# Nanobody variants against a DUF4426 domain-containing protein

Target, a DUF4426 domain-containing protein from Gammaproteobacteria: MRYTKPSLLSVFLGLLIYCLSINSHAQEARELGKPYEEFGEYKIFFSVFNSSFIPPEIAKAYELVRGSNRALVNIAVLKNGQIRGSKAAVSGEFKNLIQQTRELEFKEIKEQNAVYYLAPLRFDNEEVIHFNITVTPEGSEESHSFSFHRKMNTD

Starting nanobody, numbered sequentially rather than by an antibody scheme: EVQLVESGGGVVQPGRSLRLSCAASGFTISLYWMHWVRQAPGKGLEWIGNINHDGRTEYNPSLKSLVTISRDDSTNTLYLQMNSLRAEDTAIYYCARSLFPANYVPGFDYWGKGTLVTVSS

Co-folded model of the target and the binder:
Amino acid sequence: MRYTKPSLLSVFLGLLIYCLSINSHAQEARELGKPYEEFGEYKIFFSVFNSSFIPPEIAKAYELVRGSNRALVNIAVLKNGQIRGSKAAVSGEFKNLIQQTRELEFKEIKEQNAVYYLAPLRFDNEEVIHFNITVTPEGSEESHSFSFHRKMNTD
Amino acid sequence: EVQLVESGGGVVQPGRSLRLSCAASGFTISLYWMHWVRQAPGKGLEWIGNINHDGRTEYNPSLKSLVTISRDDSTNTLYLQMNSLRAEDTAIYYCARSLFPANYVPGFDYWGKGTLVTVSS
Repeated sequence: MRYTKPSLLSVFLGLLIYCLSINSHAQEARELGKPYEEFGEYKIFFSVFNSSFIPPEIAKAYELVRGSNRALVNIAVLKNGQIRGSKAAVSGEFKNLIQQTRELEFKEIKEQNAVYYLAPLRFDNEEVIHFNITVTPEGSEESHSFSFHRKMNTD
Repeated sequence: EVQLVESGGGVVQPGRSLRLSCAASGFTISLYWMHWVRQAPGKGLEWIGNINHDGRTEYNPSLKSLVTISRDDSTNTLYLQMNSLRAEDTAIYYCARSLFPANYVPGFDYWGKGTLVTVSS
């Protein structure tokens, strides 16, 4: 979200653009601002973070594996005009520098007010990982794919 | 029952400061990522920033110099300090919770009802 430089499409209640958000830990703040790809009426938000950022009590409650060499990929699908994530079929894979490909196994996290998807992965310190993600929003026959990469650091 | 209740909104003159509060119940805020988000009239949601369980904060770079997020674990309360307010800061301000360091709205699982801040001369 941006925010961004948010589009000033309307001074009143409007729904364009979204989302968003920027920019402290200085490096991280900028990257956290606009982590989405836009496909028609959807914004597909994505992020990767170390699973050790999640407190042990919370990881246990949601059956997430913590570790210094473990990360989570998050995918959230937002339909324009809505503030809550939409259900979708989410799949993906990741590749390391030696072209080993692994499948991402996404788990749907559904709370009263949110729907999003988390997939775990293992990585080596300073490894550059390339992700390929495919999303098919519920009720749509069209799939949307995008790629990104991240340098992974153990903590 | 998870609940988040914002307070501290109201009408304020440009150039002034304002502190918003978010009282949390049904969970311990220091175990989660707690966020502030706002929505100006006619606009989409804008993420302001967060604070994690270690007390580290992250901010929307466009707002970083104007806001400070803190919390009081003994009262389970999240705070947003806003300085040098301008007319464009008029918005409904929400607090929200997430399981992870998301800075985007679809990643937040519980929201407060919001508190209105009107910056008007």

Every structure and outcome here was predicted by computation, not measured at the bench.

Variant 1. The entry for Trp33 to Tyr listed its predicted effect on binding as strongly unfavorable. In the binder's CDR1, Trp33 had rested against target Phe53, and with Tyr no reliable binding arrangement emerged. The smaller ring probably could not replace the broad indole surface. The starting design remained the running best.

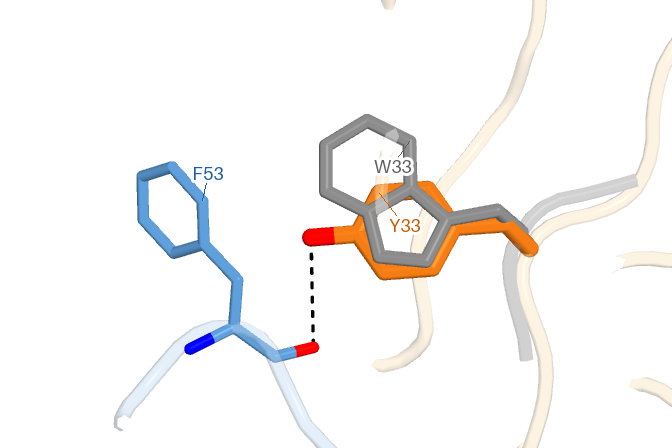
Trp33 to Tyr beside target Phe53, with the old side chain gray, the new one orange and the target blue. Dashes in these pictures mark polar contacts in a single prediction; the text counts only contacts that most of the models share.

Variant 2. The call for His53 to Phe, Asn103 to Arg and Gly107 to Asn was that predicted binding went up. In CDR2, His53 had hydrogen-bonded to the backbone of target Phe53 and touched Pro55, whereas the new Phe lay along the target's nonpolar Ile54, Pro55 and Pro56. In CDR3, Arg103 only grazed target Leu32, losing the backbone hydrogen bond made by Asn103. Gly107 had scarcely reached target Tyr116, while Asn107 hydrogen-bonded to target Asn74.

As the binder shifted, its Trp33 gained a hydrogen bond to the backbone of target Phe53 and contact with Pro55, and its Phe100 reached target Ile54. Binder Leu31 and Pro101 drew away from target Ile58 and Phe49, respectively, and Tyr104 lost its hydrogen bond to target Ser47. No single mutation could be credited, and all three were carried forward.

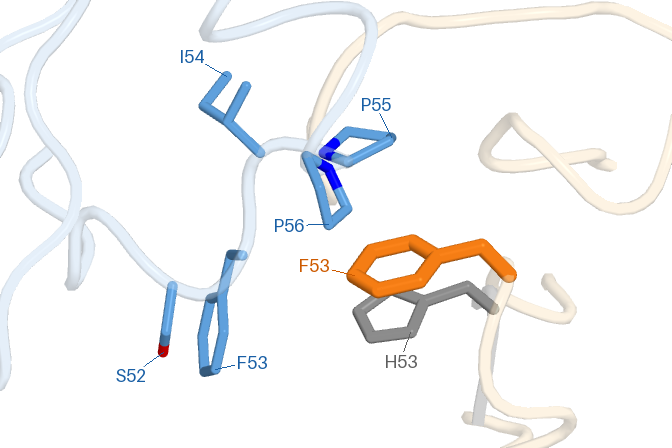
His53 to Phe beside target Ser52 through Pro56.

Variant 3. Introduced into the running best, Pro101 to Gln was a setback for predicted binding. This CDR3 proline had leaned on target Phe53, but Gln found no lasting partner. The binder moved, and its own Phe53 lost contact with target Pro56. Proline may have supplied both a nonpolar surface and a useful bend in the loop.

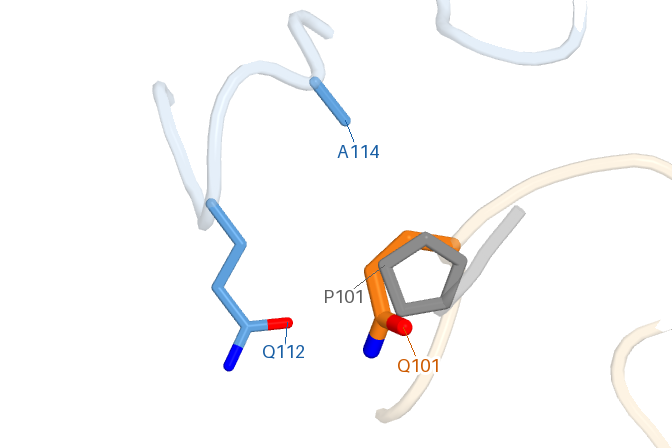
Pro101 to Gln, overlaid on the new pose, with target Gln112 and Ala114.

Variant 4. The entry for Phe53 to Met, Arg103 to Ser and Asn107 to Asp listed the computed effect as strongly unfavorable. No dependable complex was found. The mutations removed the ring lying along target Ile54 to Pro56, shortened a side chain near target Leu32, and put a charge on the partner of target Asn74. Their effects could not be separated.

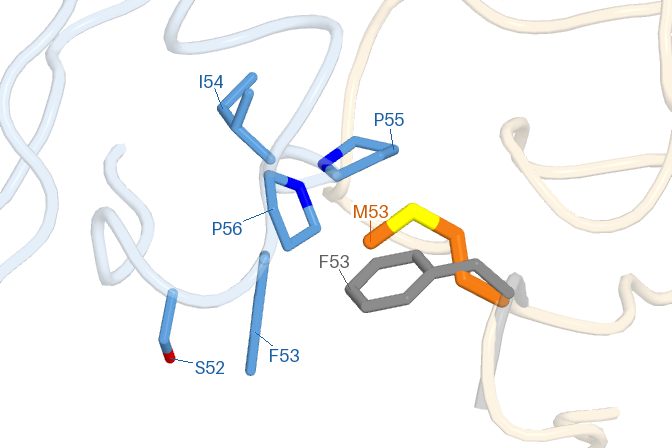
Phe53 to Met, overlaid on the earlier pose, with target Ser52 through Pro56.

Variant 5. For Tyr32 to Leu, Asn107 to Tyr and Tyr110 to Gln, the call was that predicted binding fell sharply. Binder Tyr32 had contacted target Ile58, Asn107 had bonded to target Asn74, and Tyr110 had rested on target Gln112. The variant could not be placed with confidence, leaving the responsible mutation unclear.

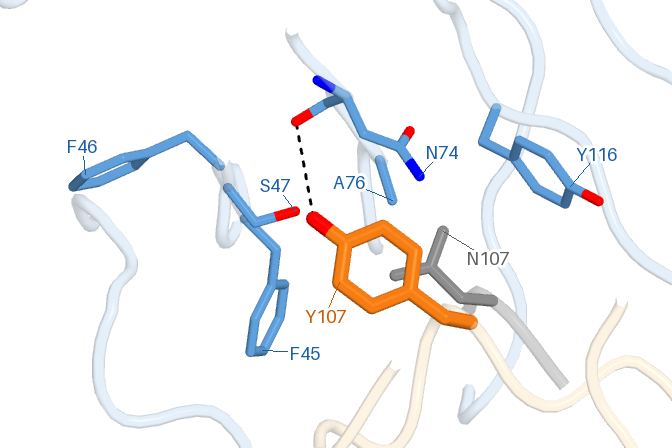
Asn107 to Tyr among target Phe45, Asn74, Ala76 and Tyr116.

Variant 6. Introduced alone, Tyr32 to Phe was a large setback for modelled binding. Phe kept the CDR1 ring that had met target Ile58, yet the binder no longer had a well-defined position. This suggested that the hydroxyl mattered, although the contacts did not show why.

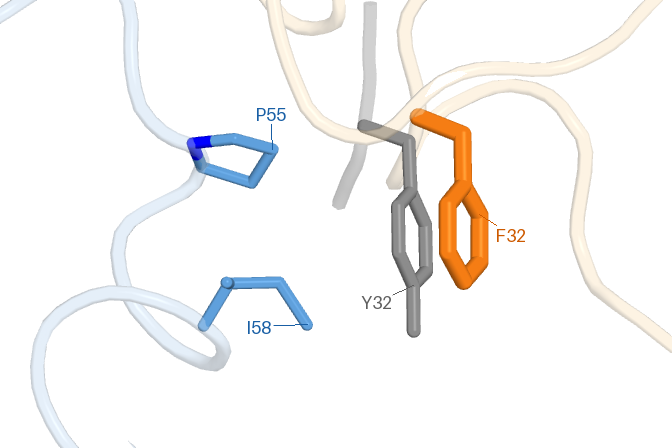
Tyr32 to Phe near target Pro55 and Ile58.

Variant 7. The entry for Val105 to Met gave its predicted effect as strongly unfavorable. In CDR3, Val105 had sat against target Ile83, and Met yielded no reliable complex. A long, flexible side chain may have fitted poorly where a short, branched one had served.

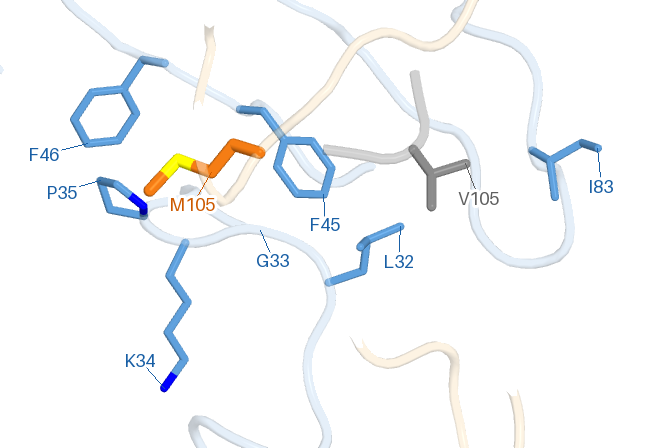
Val105 to Met, overlaid on the earlier pose, with target Pro35, Phe45 and Ile83.

Variant 8. The call for Asn107 to Tyr alone was that expected binding went down. Tyr still hydrogen-bonded to target Asn74 and added packing against Phe45, Asn74, Ala76 and Tyr116. The binder shifted, bringing its Pro101 onto target Phe49 but breaking the backbone-to-backbone hydrogen bond between its Asp109 and target Asn113. Making room for the ring may have cost more than the packing repaid. The decline was milder than in variant 5, implicating the other mutations there as well.

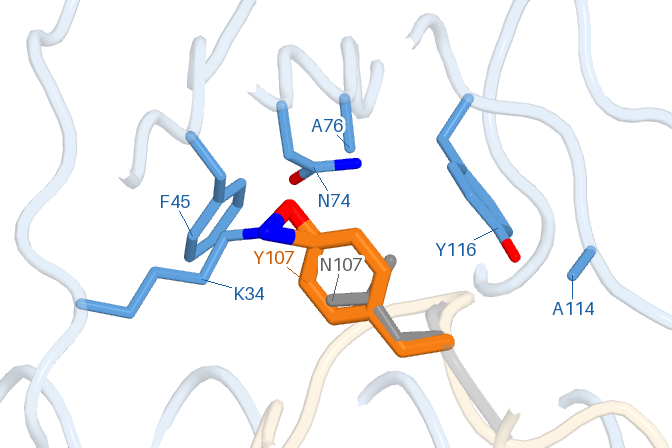
Asn107 to Tyr, overlaid on the new pose, with target Phe45, Asn74, Ala76 and Tyr116.

Variant 9. Introduced into CDR3, Phe108 to Ser was a major setback for predicted binding. Phe108 had only brushed target Asn113 and Ala114, so direct contacts did not explain why no convincing complex formed. The ring may have supported the loop from within the nanobody.

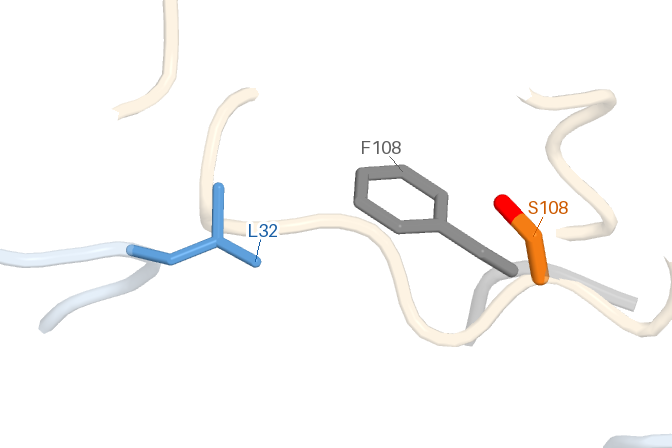
Phe108 to Ser, overlaid on the earlier pose, with target Leu32.

Variant 10. The entry for Arg103 to Trp, Asp109 to Ser and Tyr110 to Arg listed the predicted effect as roughly null. Trp103 settled against target Leu32, and Arg110 added a hydrogen bond to target Gln112. Ser109 removed a negative charge beside target Glu111 while keeping the backbone hydrogen bonds with Asn113. A shift also brought binder Leu99 to target Glu111 and binder Phe100 to target Leu118. The contacts did not reveal what offset these apparent gains, and the mutations were not kept.

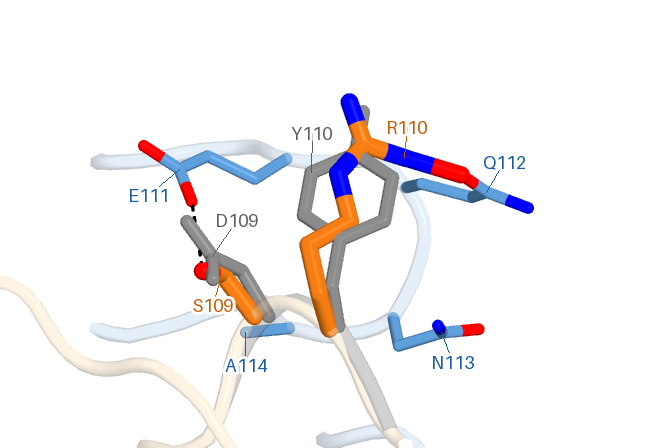
Asp109 to Ser and Tyr110 to Arg beside target Glu111 through Ala114.

Variant 11. For Phe53 to His, Arg103 to Asn and Asn107 to Leu, the call was that computed binding dropped steeply. No trustworthy pose emerged. Two mutations restored starting residues, making this the starting design with Leu in place of Gly107. Leu could not form a side-chain hydrogen bond to target Asn74, a plausible liability, though the reversions may have shared in the decline.

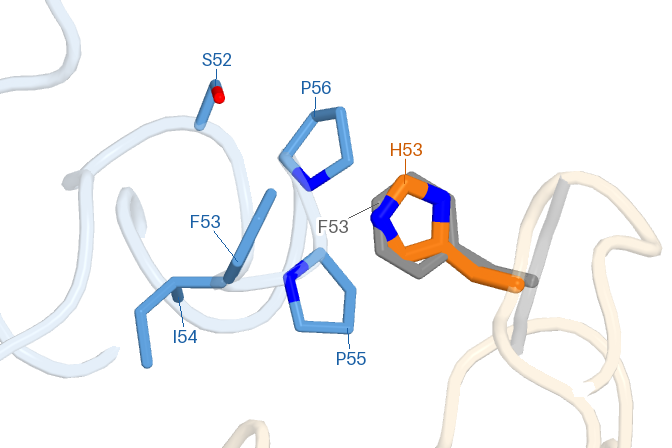
Phe53 to His, overlaid on the earlier pose, with target Ser52 through Pro56.

Variant 12. Introduced into the running best, Phe100 to Tyr was a large setback for predicted binding. This CDR3 ring had nestled among target Phe49, Ile54, Asn74 and Tyr116, and with Tyr the binder's placement became uncertain. The largely nonpolar pocket probably lacked either room or a partner for the hydroxyl.

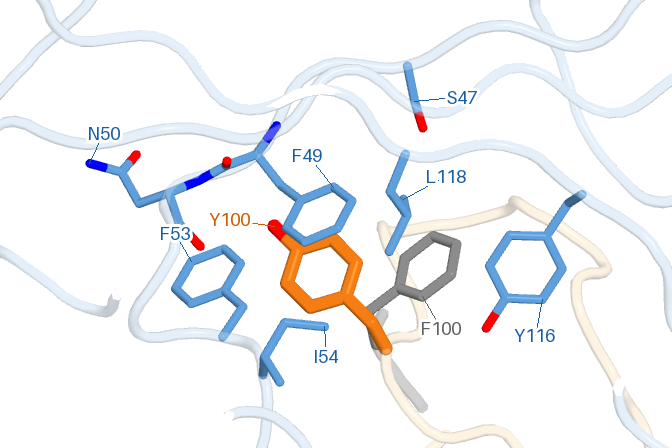
Phe100 to Tyr, overlaid on the earlier pose, with target Phe49, Ile54, Tyr116 and Leu118.

Variant 13. The entry for Asp54 to Arg listed its modelled effect on binding as favorable. In CDR2, Asp54 had made no consistent contact. The binder shifted, and Arg54 lay near target Arg66, where like charges would ordinarily repel. The contacts therefore did not explain the gain. Arg54 joined the running best.

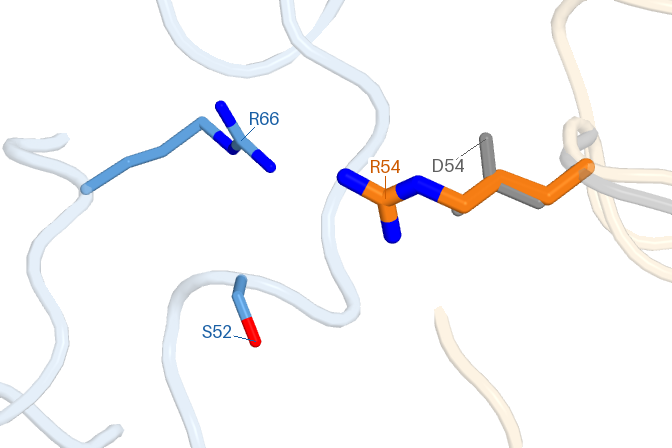
Asp54 to Arg near target Ser52 and Arg66.

Variant 14. The call for Phe100 to Leu was that predicted binding rose. In an adjusted pose, Leu kept contact with target Ile54, Asn74 and Tyr116, gave up Phe49 and reached Leu118. Together with variant 12, this suggested that the pocket preferred a compact hydrophobic group and did not require a ring. Leu100 was carried forward.

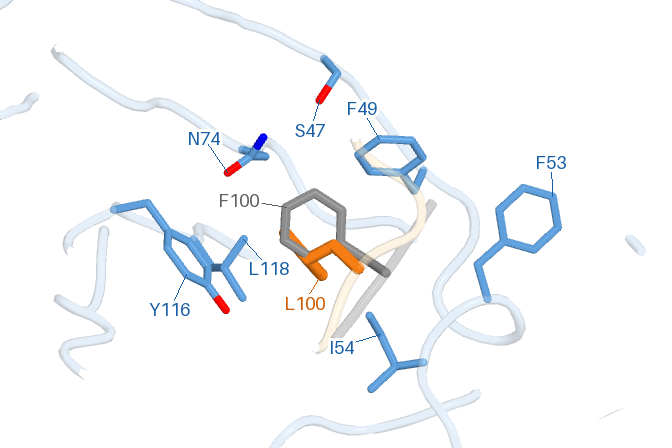
Phe100 to Leu among target Phe49, Ile54, Asn74, Tyr116 and Leu118.

Variant 15. Introduced together, Leu31 to Asn, Trp33 to Leu and Tyr104 to Arg were a severe setback for expected binding. Leu31 had only skimmed target Pro55, Glu57 and Ile58, but Trp33 had both pressed against target Phe53 and bonded to its backbone. Tyr104 had lain against target Lys34 and Phe45. No reliable complex remained. Losing the indole, as in variant 1, or placing a positive charge near target Lys34 could have contributed.

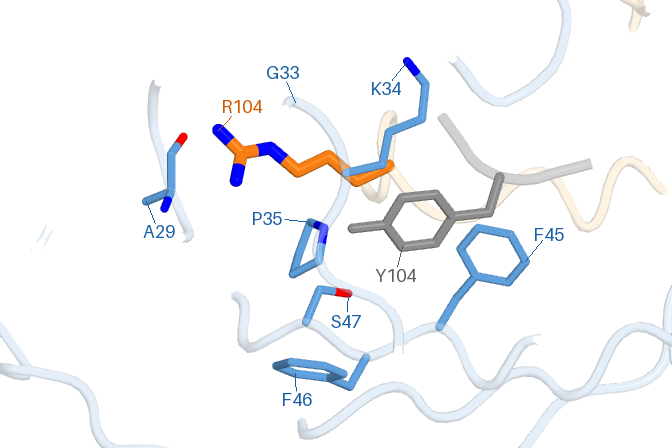
Tyr104 to Arg, overlaid on the earlier pose, with target Lys34, Pro35 and Phe45.

Variant 16. The entry for Tyr104 to Asp listed its predicted effect as unfavorable. The binder moved, and Asp kept contact with target Phe45 but lost Lys34 despite their opposite charges. This patch seemed to reward a broad ring more than a complementary charge. Tyr104 was retained.

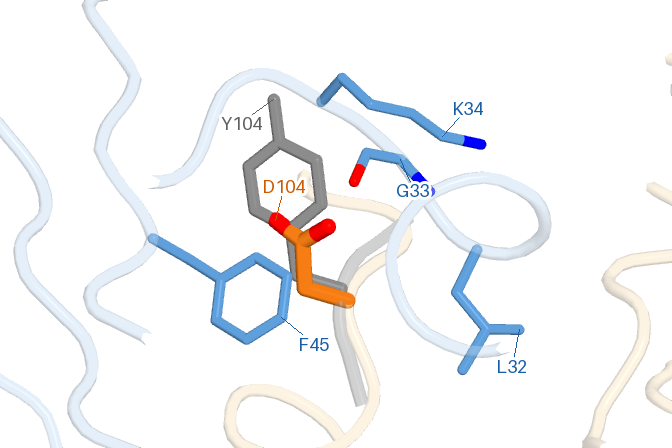
Tyr104 to Asp, overlaid on the new pose, with target Lys34 and Phe45.

The overall best was variant 14, predicted to bind far better than the start. It carried His53 to Phe, Asp54 to Arg, Phe100 to Leu, Asn103 to Arg and Gly107 to Asn, and its interface was modelled with confidence.

Final sequence: EVQLVESGGGVVQPGRSLRLSCAASGFTISLYWMHWVRQAPGKGLEWIGNINFRGRTEYNPSLKSLVTISRDDSTNTLYLQMNSLRAEDTAIYYCARSLLPARYVPNFDYWGKGTLVTVSS

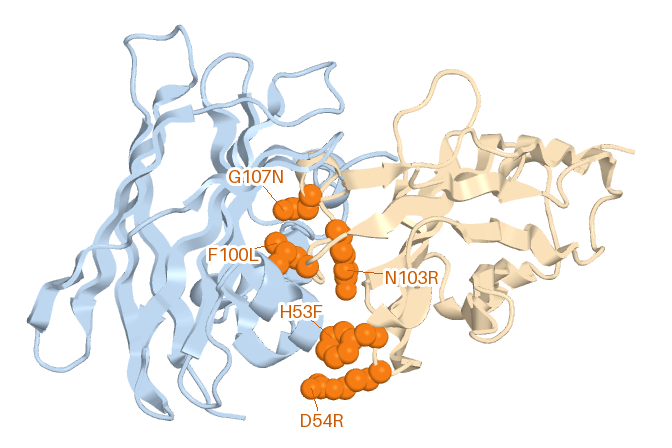
The final complex, with the target pale blue, the binder pale orange and the side chains that differ from the start as orange spheres.

Against this target, the predictions favored aromatic residues in CDR1 and CDR2: binder Tyr32 on target Ile58, Trp33 on target Phe53, and binder Phe53 along target Phe53 to Pro56. In CDR3 they favored compact nonpolar side chains, with Leu100 among target Ile54, Tyr116 and Leu118, Pro101 on target Phe49 and Phe53, and Val105 on target Ile83. They also preferred the ring of Tyr104 against target Lys34 and Phe45, and the small, polar Asn107 bonded to target Asn74, with binder residue 109 keeping its backbone bonds to target Asn113. Binder Phe53 and Asn107 arrived in the same set of mutations, and the benefit of Arg54 went unexplained. Binder Leu99 and Pro106 added nonpolar contacts but were never varied.

The predictions argued against shrinking Trp33 or Phe108, removing the hydroxyl at binder position 32, adding one at 100, replacing Pro101 with Gln, putting a charge at 104, or enlarging Val105 or Asn107. Extra contacts and seemingly better charge pairing did not by themselves improve predicted binding.